# Mutating a minibinder against a HAD superfamily hydrolase

The target is a HAD superfamily hydrolase from *Paucilactobacillus suebicus*.

Target sequence: MIKHIFSDMDGTLLNSGHKISDITIQFVRESNIPFTLVSGRAPQQMEEHINLLGLDSPQIGFNGGIIFSIKNNGSLHVLKESPMDINVCKNLLYILGVNFPEASLCFFDEYNCFTFKIDEGINMFREVSPQNPIIADINSFFSKNRKILKVTVICPKQNLIDKIISLLNSINLKTPI

Starting binder: MRRLRRRVLRVVRLNGVEVVFARLDDGSEATFLRRDGREILELRRYRSGLYELTAYNINLLLDFEFTDDRLEITRPRR

Computed backbone of the complex, before any changes:
């Protein structure tokens, strides 16, 4: 007896066209089995799929960083979240921005995607993971009380990723610099 | 039946941390770190050649110290 279905949205539920098949939609909508999507995506990037499947129950975004539901009026209801240490996030974003200006950065709260600039990497990333980032200024962004649930670095080259990983291996993100 | 999406190719377990190598249905490859059943860090290579390094749940990452060879993007040997 299946008591609850947890489905990885990007890898299991979406076909090669990034759509949910009609047969899957019908099964989920007509099933009495509880159904929870799990994804690395932000809630806003999951909303269309949640609505299509008729899900009004808790769902899991940011690979466990948020538990949320979408209300009938379309509003986000946050049940639980695990934000990153904000000083670690600030240090990470600053170090990456200074040392790797050719990389593109995205960072997310529960509602929005942010970046420091719209560059080629952001545009390429939007082709594989659609989102509408808001341009933020690093100095003024962190002067407010903020939550960050996900940080993403976009690179066109393997060797740049290798350099980033090497730098991260060599620093302590907890300690203010 | 289950949708086959993330094809796990290899798992390496080190002191309560899993390093997982997988292929995804869109043809991308991923290497990710898991601790306590939660992904902390993921490195993904898209078919287009784009690389994405993502940190989730960074509070769990604060207790994990990188080593020189802990996280890499490699396609597992065929």
């Amino acid at each position: 007896m299946i008591k609850h279905i947890f489905s990885d949205m990007d890898g299991t539920l979406l076909n090669s066209g990034h759509k949910i098949s009609d047969i899957t939609i019908q099964f989920v909508r007509e099933s009495n089995i509880p159904f929870t999507l799990v994804s690395g995506r932000a809630p806003q990037q999951m909303e269309e799929h949640i609505n299509l499947l008729g899900l009004d129950s808790p769902q899991i975004g940011f690979n466990g960083g948020i538990i949320f539901s979408i209300k009938n009026n379309g509003s986000l209801h946050v049940l639980k979240e695990s934000p990153m240490d904000i000083n670690v996030c600030k240090n990470l974003l600053y170090i990456l921005g200074v040392n790797f200006p050719e990389a593109s950065l995205c960072f997310f709260d529960e509602y929005n995607c942010f970046t420091f600039k719209i560059d080629e990497g952001i545009n390429m990333f939007r082709e594989v993971s659609p989102q509408n980032p808001i341009i933020a200024d690093i100095n003024s962004f962190f002067s407010k009380n903020r939550k960050i649930l996900k940080v993403t670095v976009i690179c066109p080259k393997q060797n740049l990723i290798d350099k980033i990983i090497s730098l991260l291996n060599s620093i302590n993100l907890k300690t203010p610099i | 039946m289950r949708r086959l999406r993330r094809r796990v190719l290899r798992v390496v377990r080190l002191n309560g941390v899993e390093v997982v190598f997988a292929r995804l249905d869109d043809g991308s490859e991923a290497t990710f770190l898991r601790r306590d059943g939660r992904e902390i860090l993921e490195l993904r290579r898209y078919r287009s050649g784009l690389y994405e390094l993502t940190a989730y749940n960074i509070n769990l990452l604060l207790d994990f110290e990188f080593t020189d060879d802990r996280l890499e993007i490699t396609r597992p040997r065929r």

All structures and binding outcomes here are computed predictions, not measurements.

## N57Y/I58E

Q: What do the loop mutations N57Y/I58E do to the starting binder, our first template?

A: Predicted affinity decreases. Binder N57 only grazes the target, while I58 rests against target M84 and V88. Glutamate probably suits that greasy patch poorly, but the variant cannot be placed reliably.

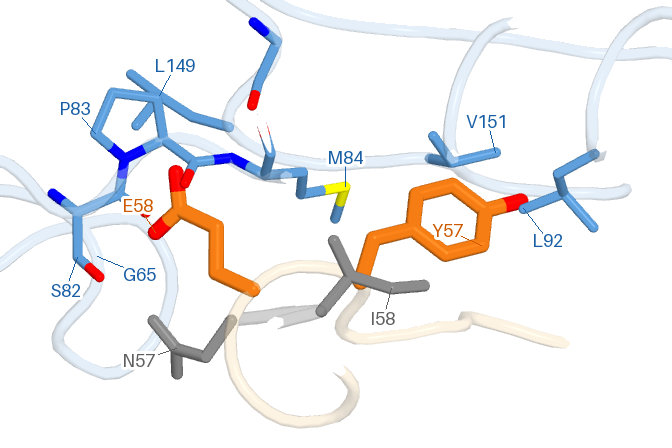
N57Y/I58E overlaid on the template's pose near target M84 and L149, with old side chains gray, new ones orange and target residues blue. Each close-up shows one of several predicted models, with close polar atoms joined by dashes; only those that persist from model to model count as bonds in the text.

## G49D/I58E/L62P

Q: What if I58E comes with G49D in strand 5 and L62P in the loop?

A: The trio is predicted to diminish binding. No dependable pose emerges. Both I58 and L62 normally touch target V88, so lost hydrophobic contact may contribute.

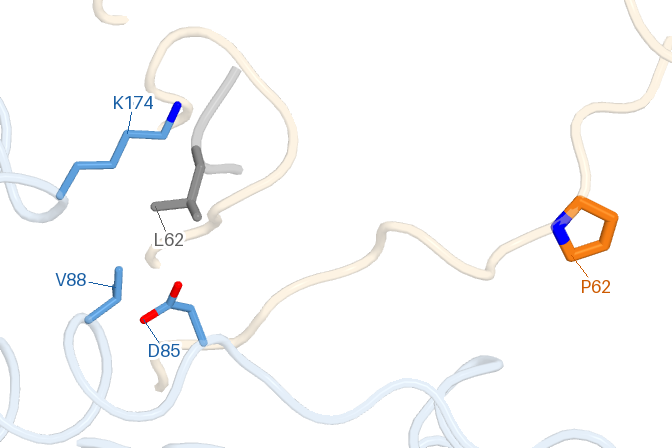
L62P overlaid on the template's pose, beside target D85, V88 and K174.

## L50F/L62P/E65R

Q: How does L62P fare with L50F in strand 5 and E65R in strand 6?

A: Predicted affinity increases greatly, making this the template. F50 keeps leucine's contacts with target M124 and I154 and adds E120 and P156, while P62 and R65 merely skim the surface. The larger ring plausibly helps, though the binder also shifts and no mutation is tested alone.

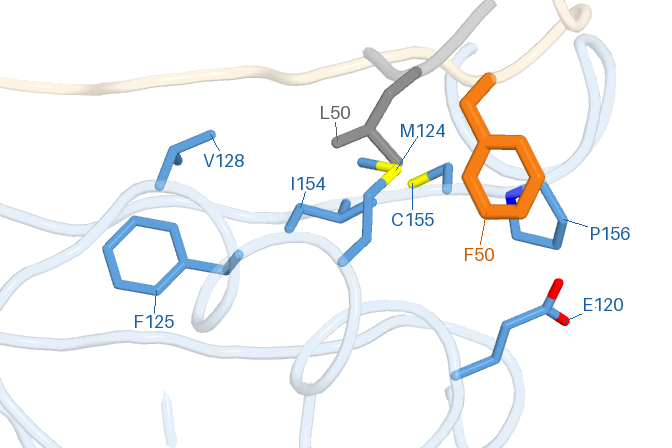
L50F among target E120, M124, I154 and P156.

## F50D/I58P

Q: What happens with aspartate in strand 5 and proline in the loop, F50D/I58P?

A: The pair is predicted to destabilize the complex severely. The binder sits differently, D50 holds none of the ring's contacts, and P58 leaves target M84 and V88. Giving up two hydrophobic anchors is the likely cost.

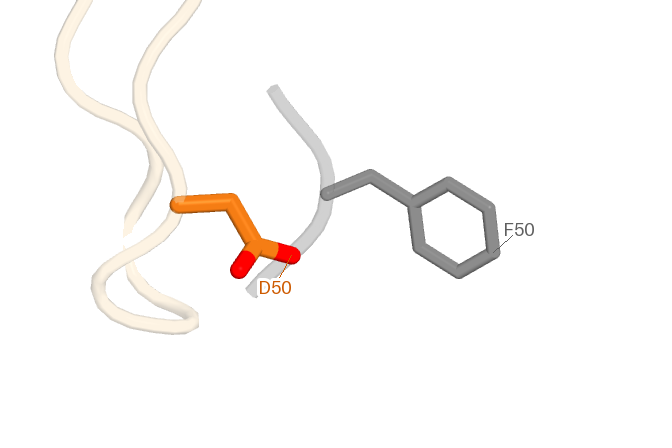
F50D, with the template overlaid on the new pose.

## G49E/Y51L

Q: How does strand 5 respond to G49E/Y51L?

A: Predicted affinity drops sharply. In the template, Y51 hydrogen-bonds backbone to backbone with target C155 and lies against K157, Q158 and I161. Leucine may cover less of that surface, or glutamate may crowd glycine's spot, but the variant's placement is uncertain.

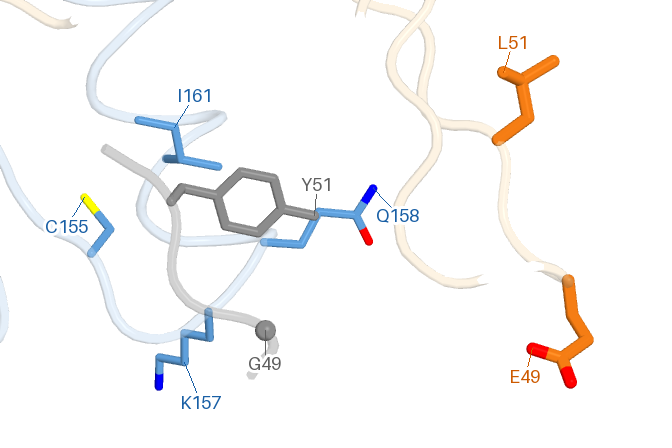
G49E/Y51L overlaid on the template's pose, near target C155, K157, Q158 and I161.

## L60P/F64G/R77L

Q: What about F64G in strand 6, plus the loop mutations L60P/R77L?

A: They are predicted to diminish binding greatly. The template's F64 nestles against target I165 and L168, and its R77 meets target L173. Removing the ring could matter, though there is no trustworthy pose to check.

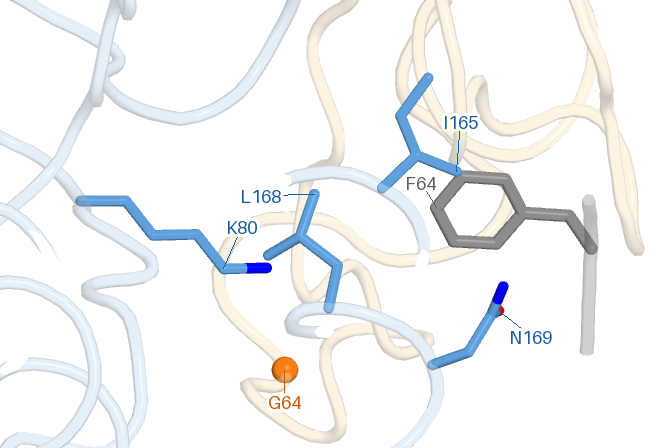
F64G overlaid on the template's pose, by target I165, L168 and N169.

## E52M

Q: What does E52M, in strand 5, do alone?

A: It is predicted to boost binding and joins the template. Glutamate contacts only target T152, whereas methionine also reaches M124, F125 and I154. A flexible, uncharged side chain seems better matched to this hydrophobic patch. Binder Y46 also regains contact with target V128.

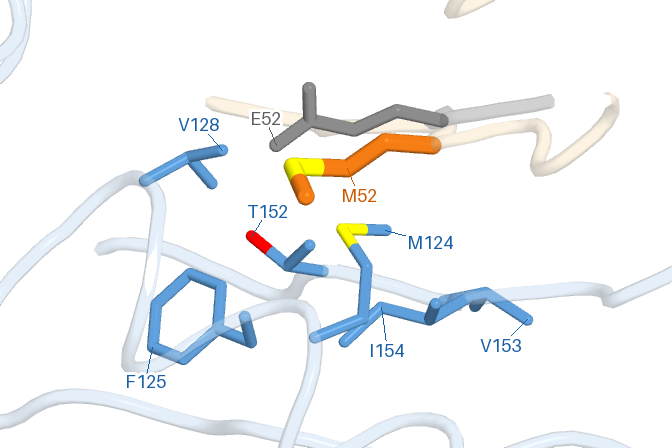
E52M among target M124, F125, T152 and I154.

## R2V/A55G/N59F

Q: What follows from A55G in strand 5, with R2V/N59F in loops?

A: Predicted affinity decreases steeply. G55 keeps the backbone bond to target V151 and F59 meets target D85 and V88, but binder D69 loses its hydrogen bond to target Q158. Glycine may loosen the strand; the contacts alone hardly explain so large a drop.

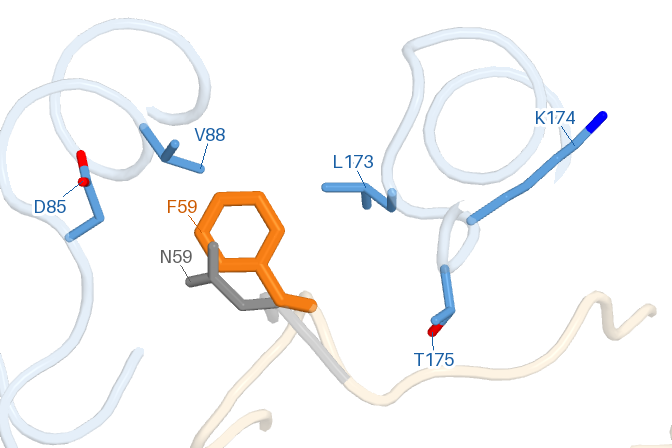
N59F near target D85, V88 and K174.

## Y51L/L53F

Q: Suppose Y51L/L53F moves an aromatic ring along strand 5?

A: The swap is predicted to destabilize the complex strongly. Both backbone bonds survive, but L51 loses target K157, F53 trades target I161 for V153, and binder M52 leaves target M124. Side-chain fit apparently matters even with strand pairing intact.

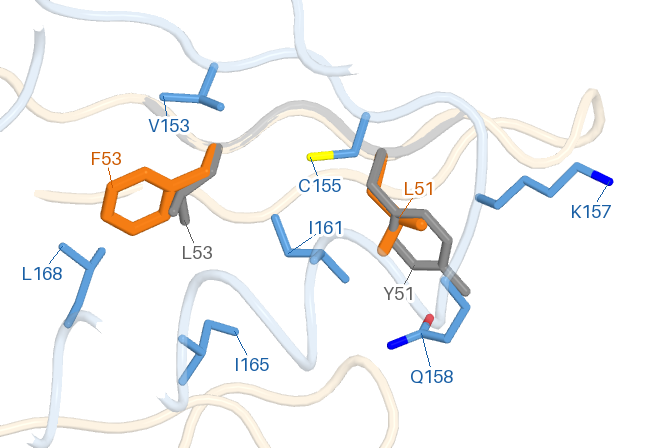
Y51L/L53F beside target V153, K157, Q158 and I161.

## L61Y/D63E

Q: How do the loop mutations L61Y/D63E fare?

A: Predicted affinity falls a long way. Neither new residue has a lasting contact, and the binder shifts, parting I58, F64 and F66 from target V88, I165 and Q158, respectively. The damage may therefore be indirect.

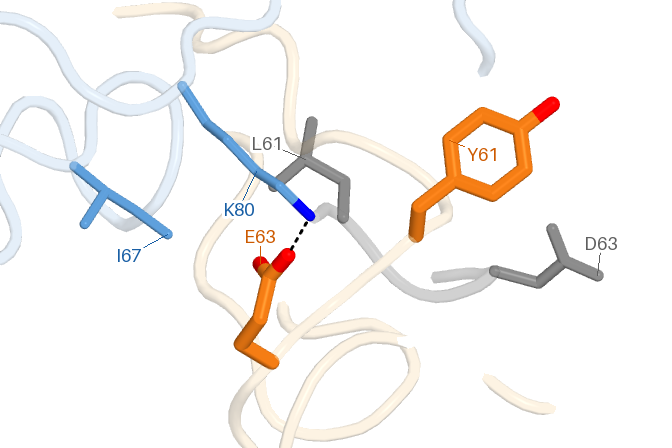
L61Y/D63E near target I67 and K80, with the template overlaid on the new pose.

## M1R/D63E

Q: And if D63E is paired with M1R at the binder's N-terminus?

A: Predicted affinity is essentially unchanged, so the template stays. Neither position engages the target much, and contacts elsewhere are both gained and lost. This suggests that the previous drop involves L61Y, alone or in combination.

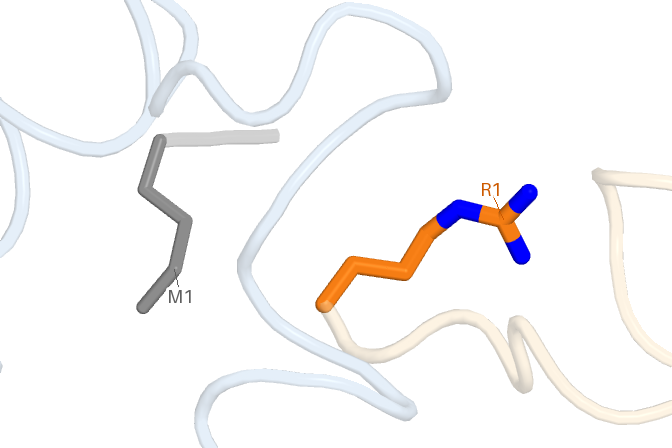
M1R, with the template overlaid on the new pose.

## N57D/L60T

Q: What comes of making the loop more polar with N57D/L60T?

A: The pair is predicted to stabilize the complex, and both enter the template. D57 brushes target M84 as asparagine does, and binder position 60 has no regular partner before or after. The contacts leave this gain unexplained.

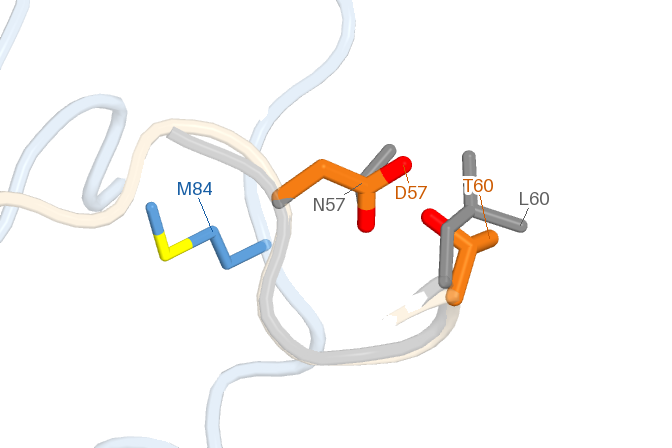
N57D/L60T near target M84.

## R3Q/F50E/D69E

Q: What is the effect of F50E in strand 5, alongside R3Q/D69E in loops?

A: Predicted affinity decreases. Q3 exchanges target N15 for D10 and R41, E50 retains only target M124, and E69 lacks the hydrogen bond to target Q158. As with F50D, an acid seems a poor substitute for the ring, though neither change is isolated.

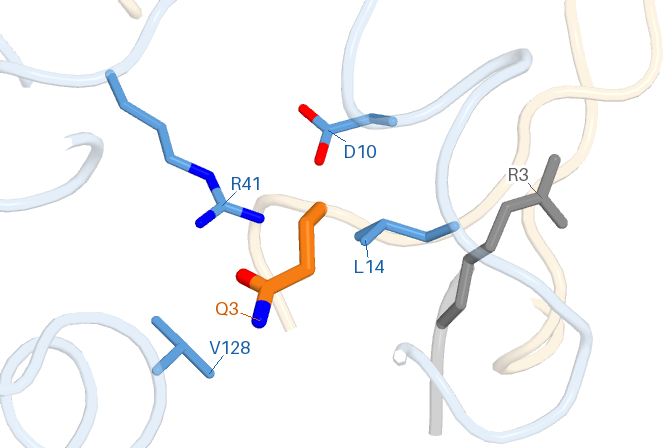
R3Q near target D10, L14 and R41, with the template overlaid on the new pose.

## N59D/L61F

Q: How does the loop take N59D/L61F?

A: This variant is predicted to diminish binding. F61 finds target L168, but D59 loses the hydrogen bond to target D85's backbone, perhaps because aspartate lacks asparagine's donor group. Target Q158 also switches its hydrogen bond from binder D69 to Y51.

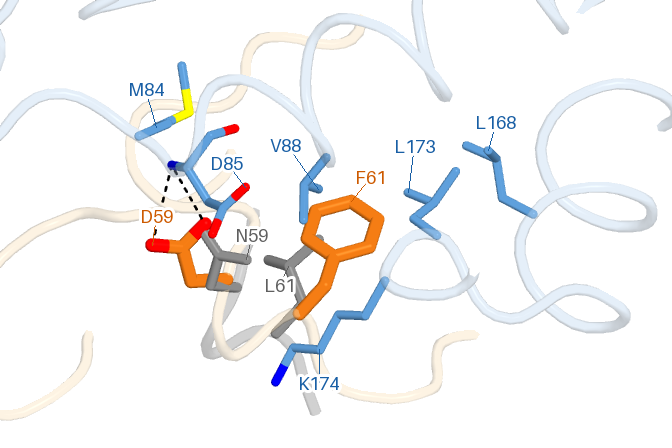
N59D/L61F near target D85, V88, L168 and K174.

## A55Q/Y56H

Q: What does A55Q/Y56H do where strand 5 meets the loop?

A: Predicted affinity decreases dramatically. In the template, A55 pairs with target V151, and Y56 sits against target G40, F62, N63 and K150. Glutamine may be too bulky or histidine too small, but the pose is too uncertain to tell.

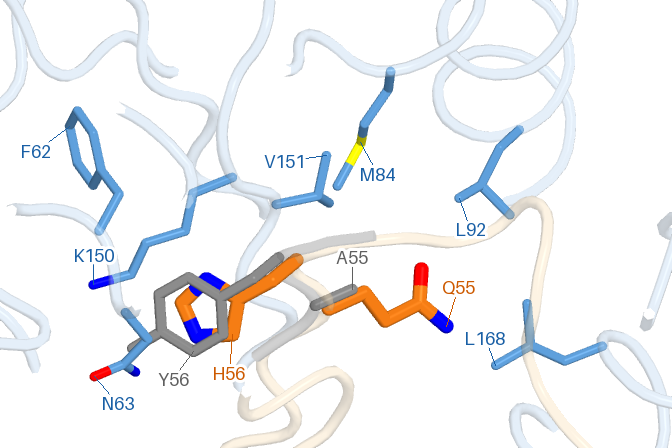
A55Q/Y56H near target F62, N63, K150 and V151.

## The resulting design

The best design carries L50F/E52M/N57D/L60T/L62P/E65R. Its predicted affinity is far above the starting binder's, and its interface is modelled with confidence.

Final sequence: MRRLRRRVLRVVRLNGVEVVFARLDDGSEATFLRRDGREILELRRYRSGFYMLTAYDINTLPDFRFTDDRLEITRPRR

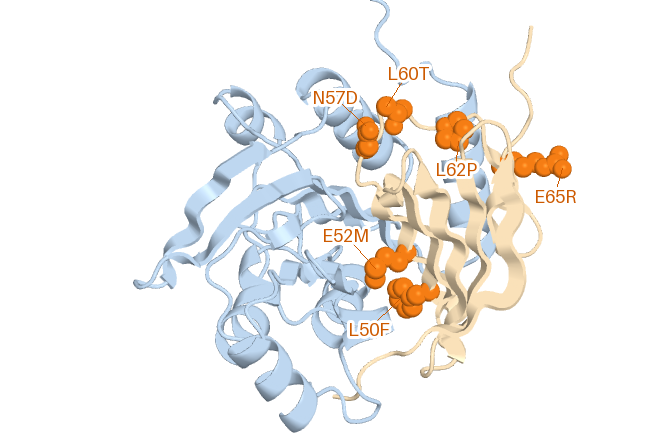
The final complex, with the target pale blue, the binder pale orange and mutated side chains as orange spheres.

## What this target wants

The predictions favor a binder strand whose backbone at 51, 53 and 55 pairs with target C155, V153 and V151. Along it, aromatic F50 and flexible, nonpolar M52 cover target M124 and I154, with E52M the only gain traced to one mutation. Binder Y51 and L53 cover target I161, and position 55 stays alanine.

Beyond the strand, the favored binder keeps aromatic Y56 by target F62, hydrophobic I58 by target M84 and V88, and the F64 and F66 rings on target I165. Its polar N59 and D69 hydrogen-bond to target D85 and Q158, respectively.

Although the evidence comes from combined mutations, the predictions suggest avoiding acids at binder positions 49, 50 and 58, leucine at 51, and glycine at 55 or 64.